User: The target is acyl carrier protein from Bradyrhizobium.

Target sequence: MTDVRQGIVDIIKKVVKSASPVGQDADKSLLAGDLDSLDFASVLMAIEDEFDVSLQDVEIDDINTINKLADHVVRTKKTN

Starting nanobody, numbered sequentially along the chain: EVQLVESGGGLVQAGGSLRLSCVASGIPLSKSINAWYRQPPGNERDWVATIYYGMTDYADSVKGRFTVSRDNAKNTLYLQMNSLEPEDTATYYCWDKRNDIWGQGTLVTVSS

Modelled complex:
Amino acid sequence: MTDVRQGIVDIIKKVVKSASPVGQDADKSLLAGDLDSLDFASVLMAIEDEFDVSLQDVEIDDINTINKLADHVVRTKKTN
Amino acid sequence: EVQLVESGGGLVQAGGSLRLSCVASGIPLSKSINAWYRQPPGNERDWVATIYYGMTDYADSVKGRFTVSRDNAKNTLYLQMNSLEPEDTATYYCWDKRNDIWGQGTLVTVSS
């Protein structure tokens, strides 16, 4: 759980070079902050690659925060 | 072996419609972020539309007139262009972000 959350934070920092405060609130909507839609899509694609999961067809409201992303990744990895 | 091939360009009258296609080989489009860009004659390549994870986004200049879509079964990206204006004249390129590859482009000419 903590490793997944930290991995997601690291991915956001790597993908969005100007996202210095973005990862500080794990319950804040990423789309309400500094990420535009292309940056958000890029973060999702990188998470899929890092954790070998699929985020395709998942409701955006279920993955629009760091904590929701981490929860989804953990659940998906346990079913694989 | 991995490539994108655009088609559907041509000459069209102002107010007309065209549908562009971009067929991908060697990669699945459904696992990536895809976009259309255009390069007007003598100008820089400009972003037009993006499709990802069931979401779409458009440049302000084309909103309400252009629709990007993807047929995963045919591995094909589409751009439906309606209410075309002479300012839409450009070479249109498709792009795949995962592999960072571009098609060779298809020319759209919109006449008055």
């Amino acid at each position: 759980m903590t490793d997944v959350r930290q991995g997601i934070v690291d991915i956001i920092k790597k993908v969005v070079k100007s996202a210095s405060p973005v990862g500080q609130d794990a319950d804040k909507s990423l789309l309400a902050g500094d990420l535009d839609s292309l940056d958000f899509a890029s973060v999702l694609m990188a998470i899929e690659d890092e954790f070998d999961v699929s985020l395709q067809d998942v409701e955006i409201d279920d993955i629009n925060t760091i904590n929701k992303l981490a929860d989804h990744v953990v659940r998906t990895k346990k079913t694989n | 072996e991995v490539q994108l091939v655009e088609s559907g360009g041509g000459l069209v009258q102002a107010g007309g419609s065209l549908r562009l296609s971009c067929v991908a080989s060697g990669i699945p489009l459904s696992k990536s972020i895809n976009a259309w860009y255009r390069q007007p004659p003598g100008n820089e390549r400009d972003w037009v539309a993006t499709i990802y994870y069931g979401m779409t986004d458009y440049a302000d200049s084309v909103k309400g007139r252009f629709t990007v879509s993807r047929d995963n079964a045919k591995n094909t990206l589409y751009l439906q262009m309606n209410s075309l204006e002479p300012e839409d004249t450009a070479t249109y390129y498709c792009w795949d972000k995962r592999n960072d590859i571009w098609g060779q482009g298809t020319l759209v000419t919109v006449s008055s």

Every structure and outcome here is computed, and nothing has been measured.

What does Y53Q do in the nanobody's CDR2?

Expert: Predicted affinity stays about the same. Tyr53 hydrogen-bonds to the target's Glu48 and lies against Glu48, Leu55 and Gln56. Glutamine keeps the hydrogen bond and the Gln56 contact, which seems sufficient here. The starting sequence remains the working design.

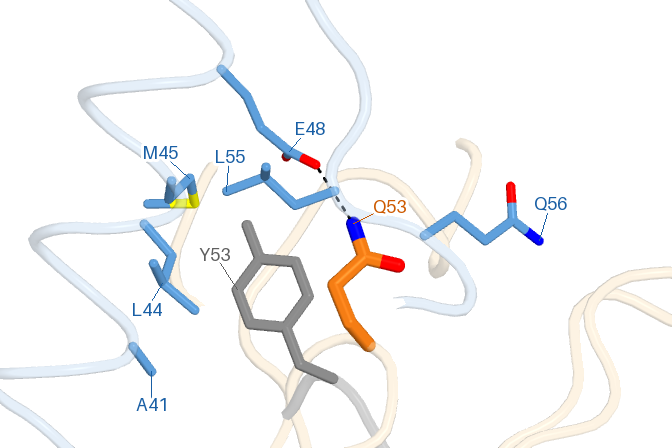
Y53Q near the target's Glu48, Leu55 and Gln56, with the old side chain gray, the new one orange and target residues blue. Only one of the repeated predictions is pictured each time, with dashes for its possible hydrogen bonds; the text counts only contacts that most of the models share.

User: What about I33E in CDR1?

Expert: The predicted effect is negative. Ile33 rests on the target's helical residues Ala41, Ser42 and Met45, whereas the mutant cannot be placed reliably. Burying a carboxylate against this mostly nonpolar patch is probably costly, and isoleucine stays.

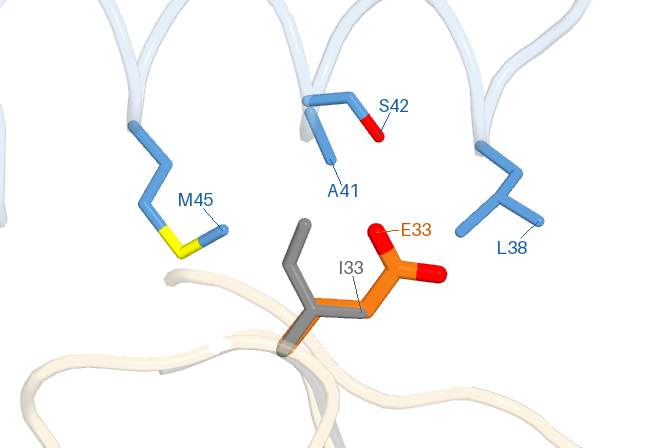
I33E overlaid on the earlier pose, beside the target's Ala41, Ser42 and Met45.

User: And R98V in CDR3?

Expert: It is predicted to weaken binding. Arg98 lies along the target's Met45 and forms a salt bridge with Asp49. With valine, the pose is uncertain. It lacks both arginine's reach and its charge, and either could matter.

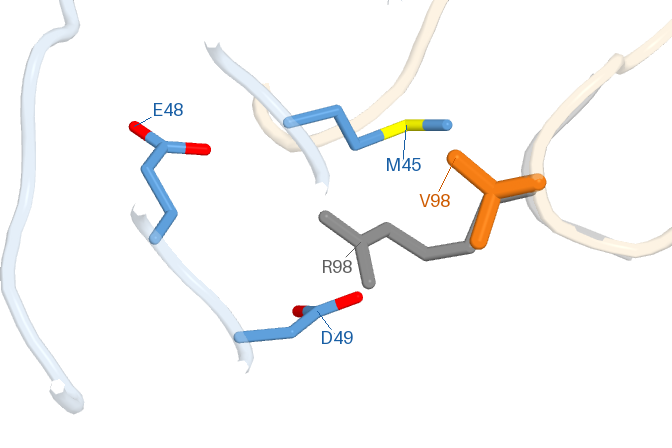
R98V overlaid on the earlier pose, near the target's Met45 and Asp49.

User: How does Y52G in CDR2 fare?

Expert: The calculation favors it, and it joins the working design. Tyr52 presses on the target's Ala41, which glycine only grazes. However, the binder's Tyr53 now reaches Met45 and hydrogen-bonds to Gln56, while its Met55 trades the target's Ile60 for Ser37. Removing the ring may let the loop settle more comfortably against the helix.

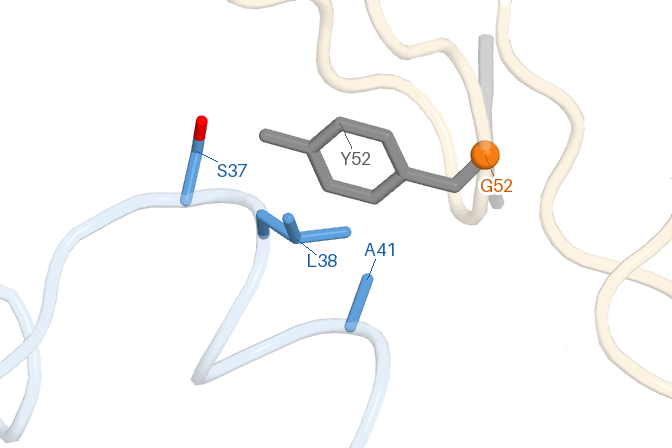
Y52G with the target's Ser37, Leu38 and Ala41.

User: What happens with K31R in CDR1?

Expert: The predicted effect is neutral, so lysine stays. Lys31 hydrogen-bonds through its backbone to the target's Gln56, which arginine merely brushes. The binder's Met55 regains the target's Ile60, and its Asp57 is no longer close to the target's like-charged Asp36. These shifts may offset the lost bond.

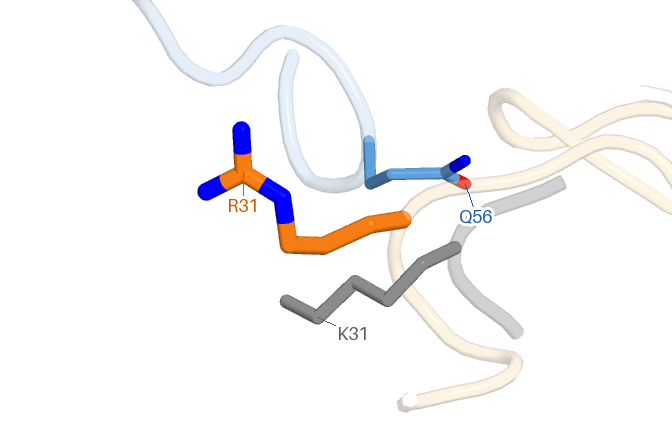
K31R beside the target's Gln56.

User: What about D57E in the binder's CDR2?

Expert: Predicted affinity hardly moves. Aspartate hydrogen-bonds to the target's Ser37 but sits near the negative Asp36. The longer glutamate gives up both the bond and that close approach, perhaps an even trade. The change is not kept.

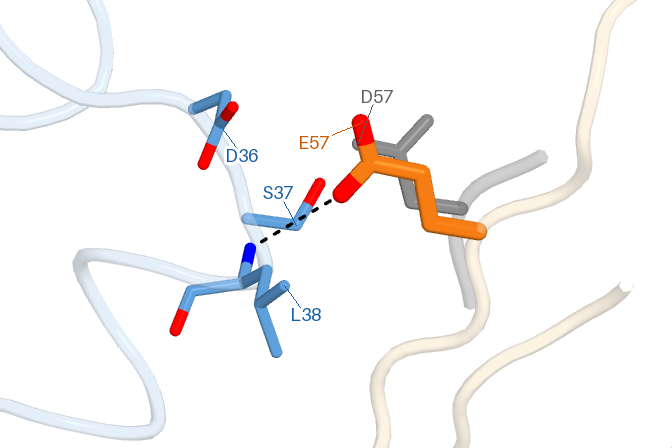
D57E near the target's Asp36 and Ser37.

User: And G54K, in the same loop?

Expert: This change is predicted to strengthen binding and is carried forward. Gly54 has no lasting contact. Lysine lies along the target's loop residues Asp57 and Glu59, hydrogen-bonding to the backbone of the former and forming a salt bridge with the latter. A long, positive side chain plausibly suits this acidic loop.

Elsewhere, the backbones of the binder's Ser32 and Tyr53 bond to the target's Gln56, Met55 reaches Ile60, and the binder's Asp57 clears Asp36. Ile33 and Thr50 loosen their hold on the target's Ser42 and Leu38, respectively.

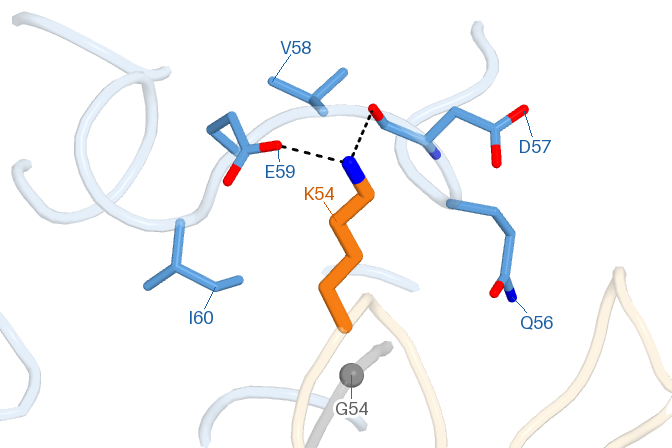
G54K along the target's Asp57, Val58 and Glu59.

User: What does T50L in CDR2 do?

Expert: Predicted affinity is higher, so Leu50 enters the working design. Threonine scarcely reaches the target's Leu38, while leucine sits against both Ser37 and Leu38, probably covering more nonpolar surface. The binder's Tyr53 also gains a hydrogen bond to the target's Met45 backbone, though its Ser32 and Arg70 lose theirs to Gln56.

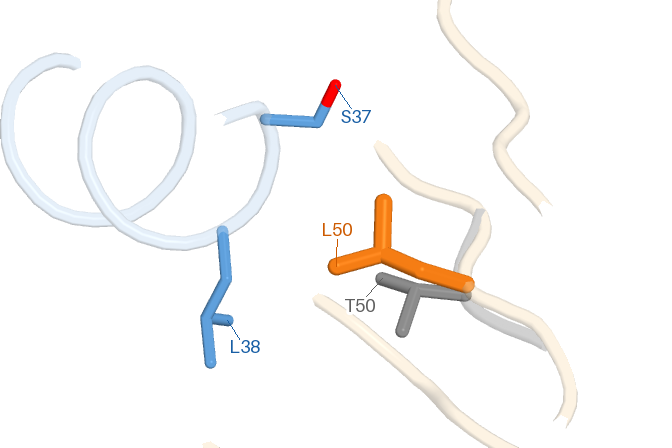
T50L beside the target's Ser37 and Leu38.

User: How about K97L in CDR3?

Expert: The calculation disfavors it, and lysine stays. Both side chains contact the target's Ser42 and Met45, so the contacts do not explain the difference. Losing a positive charge near an acidic protein is one possibility.

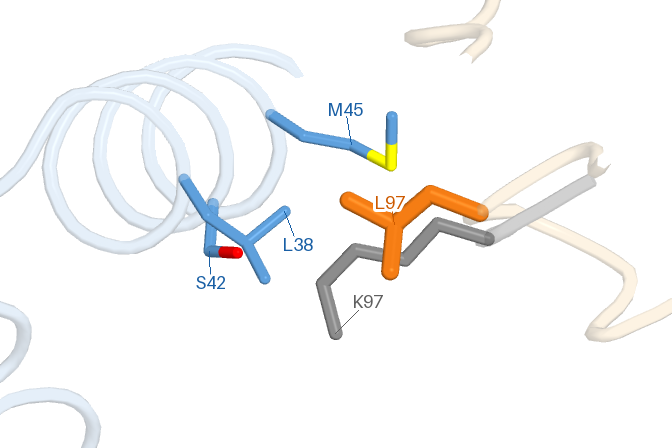
K97L near the target's Ser42 and Met45.

User: What comes of Y53F?

Expert: The calculation is indifferent, and tyrosine is retained. Phenylalanine keeps the ring's contacts with the target's Ala41, Leu44, Met45, Glu48, Leu55 and Gln56, and the backbone bond to Gln56. The hydrogen bonds to Glu48 and the Met45 backbone disappear, suggesting that the hydroxyl is dispensable when the ring is seated. The binder's Ser30 also loses a backbone bond to Gln56, and Leu50 lets go of Ser37.

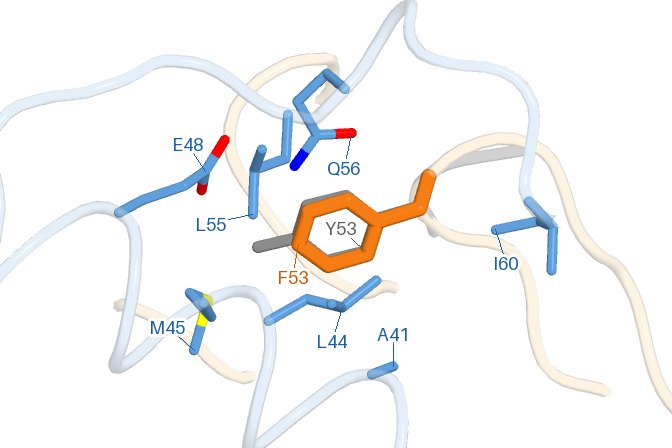
Y53F among the target's Leu44, Met45, Glu48, Leu55 and Gln56.

User: And G52A?

Expert: The predicted effect is positive, and alanine replaces glycine in the working design. Gly52 now has no persistent contact, and alanine only skims the target's Ala41. The binder's Ile33 recovers Ser42, while Ser30 loses its backbone bond to Gln56 and Tyr53 stops resting on Met45. These contacts explain little, but a methyl group might steady the loop or fill a small gap without tyrosine's bulk.

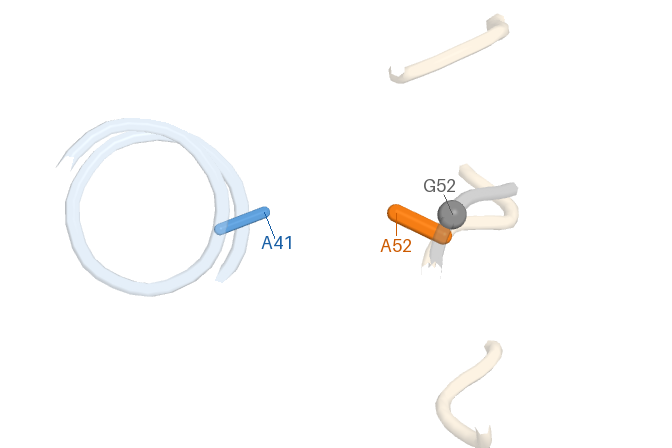
G52A facing the target's Ala41.

User: What about K97M?

Expert: Predicted affinity is lower, so it is dropped. Lys97 now spans the target's Leu38 and Met45. Methionine holds only Met45, and the binder's Ile33 slips off Ser42. A flexible but uncharged chain appears unable to stand in for lysine.

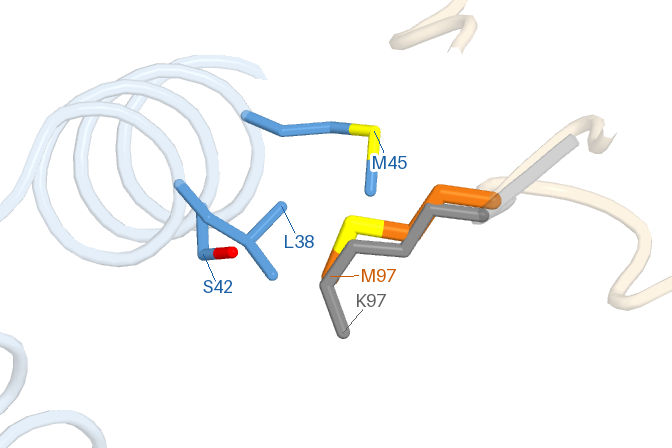
K97M with the target's Leu38, Ser42 and Met45.

User: How does K31R fare in the current working design?

Expert: Predicted binding is essentially unchanged, and lysine remains. Lys31 only brushes the target's Met45 and Gln56, while arginine settles against Gln56. This position seems too peripheral for the swap to count.

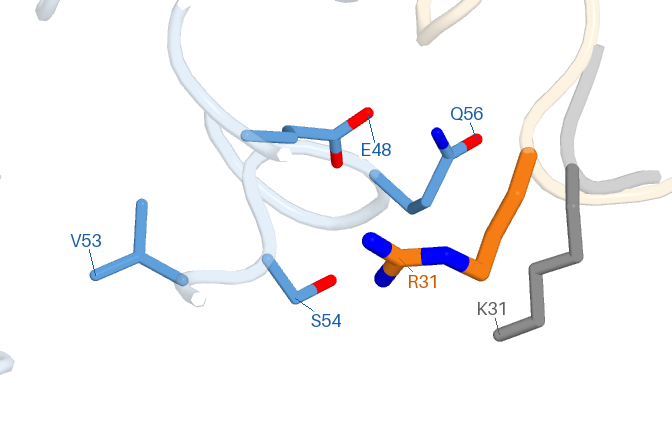
K31R near the target's Glu48 and Gln56.

User: And K97L, with Ala52 in place?

Expert: It is predicted to weaken binding here too, and is set aside. Leucine keeps the target's Met45 but loses Leu38. Since leucine also fares worse when it matches lysine's contacts, that loss is unlikely to be the whole reason.

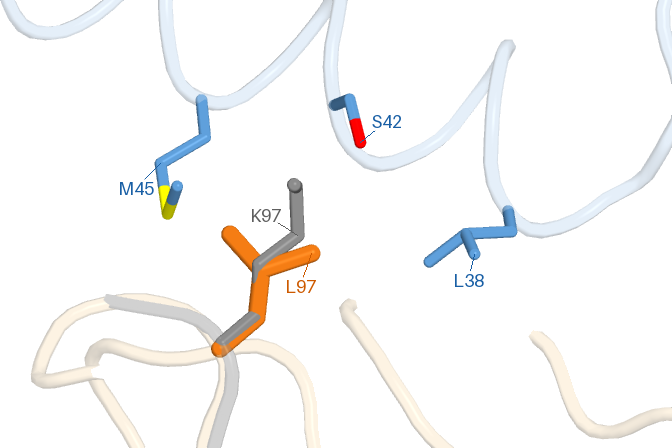
K97L beside the target's Leu38 and Met45.

User: What does Y53K do?

Expert: Predicted affinity is far lower, so tyrosine stays. Lysine forms a salt bridge with the target's Glu48 and still meets Gln56, but gives up Ala41, Leu44, Leu55 and the hydrogen bond to the Met45 backbone. The binder's Lys54 and Met55 also stop resting on Glu59 and Ile60. Since neutral glutamine is tolerated in the starting design, the missing ring may not be the only problem. A charge in this partly nonpolar site may cost more than the salt bridge returns.

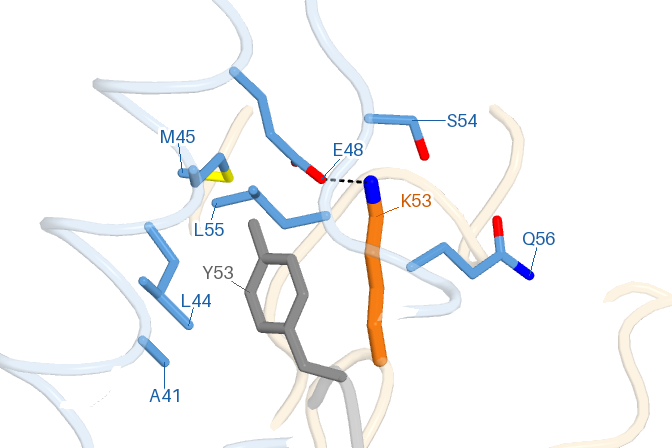
Y53K among the target's Leu44, Glu48, Leu55 and Gln56.

User: How about K97T?

Expert: This mutant is disfavored by the calculation and is not kept. The short threonine hardly reaches the target's Leu38 and Met45, both of which lysine covers. The binder's Trp95 loses Leu38 as Ile33 picks it up. As with leucine and methionine, the missing charge may contribute, although Lys97 shows no salt bridge.

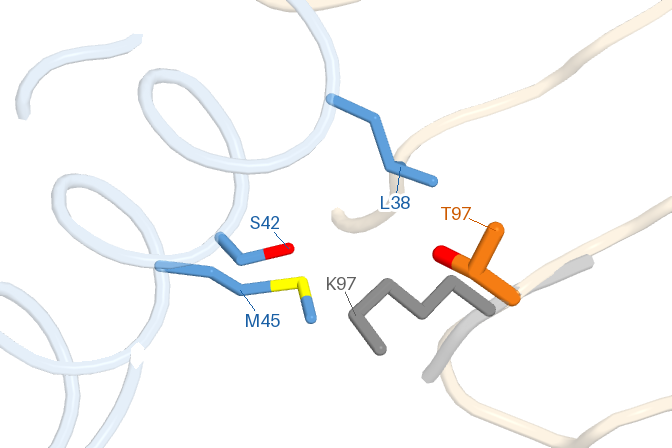
K97T near the target's Leu38 and Met45.

User: And R98K?

Expert: The predicted effect is about neutral, so arginine stays. Lysine still lies on the target's Met45 but lacks the salt bridge to Asp49, and the binder's Lys97 loses Met45. Set beside the valine mutant, this suggests that a long, positive side chain matters more than that particular bridge.

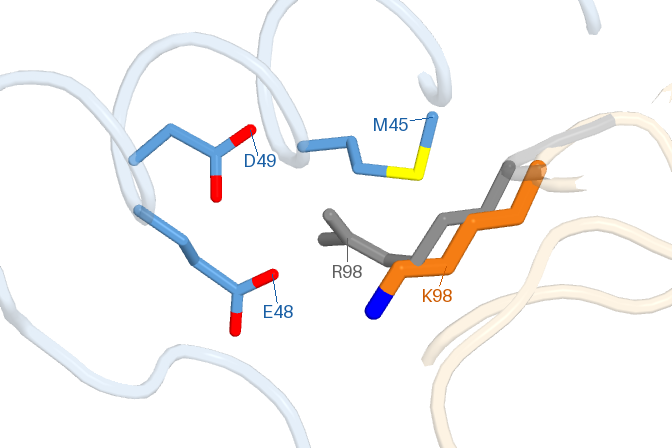
R98K near the target's Met45 and Asp49.

User: Which design is best overall, and what does this target want from a binder?

Expert: The best carries T50L, Y52A (reached through glycine) and G54K, all in CDR2. Its predicted affinity is far higher than the starting design's, though its modelled interface is only moderately certain.

Its sequence: EVQLVESGGGLVQAGGSLRLSCVASGIPLSKSINAWYRQPPGNERDWVALIAYKMTDYADSVKGRFTVSRDNAKNTLYLQMNSLEPEDTATYYCWDKRNDIWGQGTLVTVSS

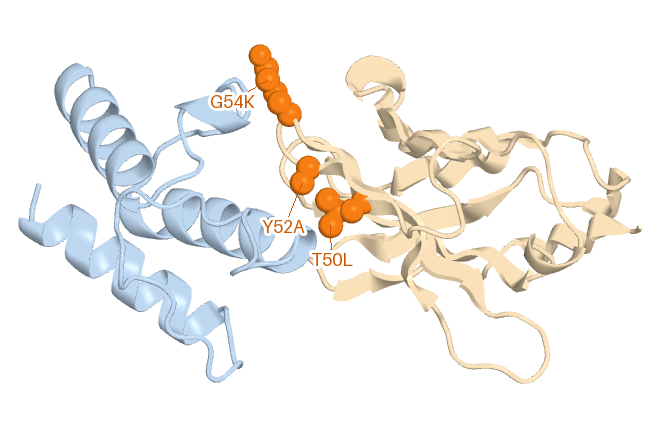
The whole final complex, with the target pale blue, the binder pale orange and the side chains that differ from the start as orange spheres.

The predictions favor nonpolar cover over the target's helix from Ser37 to Met45, supplied by the binder's Ile33 and Leu50. Met55, Trp95 and the Ser37 hydrogen bond from the binder's Asp57 round out this area, though Met55 and Trp95 are never varied. Position 52 does best with a small side chain, preferably alanine. Position 53 suits an uncharged one, with tyrosine or phenylalanine reaching the target's Leu44 and Leu55.

Around that core, the predictions favor long, positive side chains: Lys54 toward the target's acidic loop at Glu59, Lys97 across Leu38 and Met45, and arginine or lysine at 98 near Met45 and Asp49. They argue against glutamate at 33, a bulky ring at 52, uncharged replacements at 97, valine at 98 and, most strongly, lysine at 53.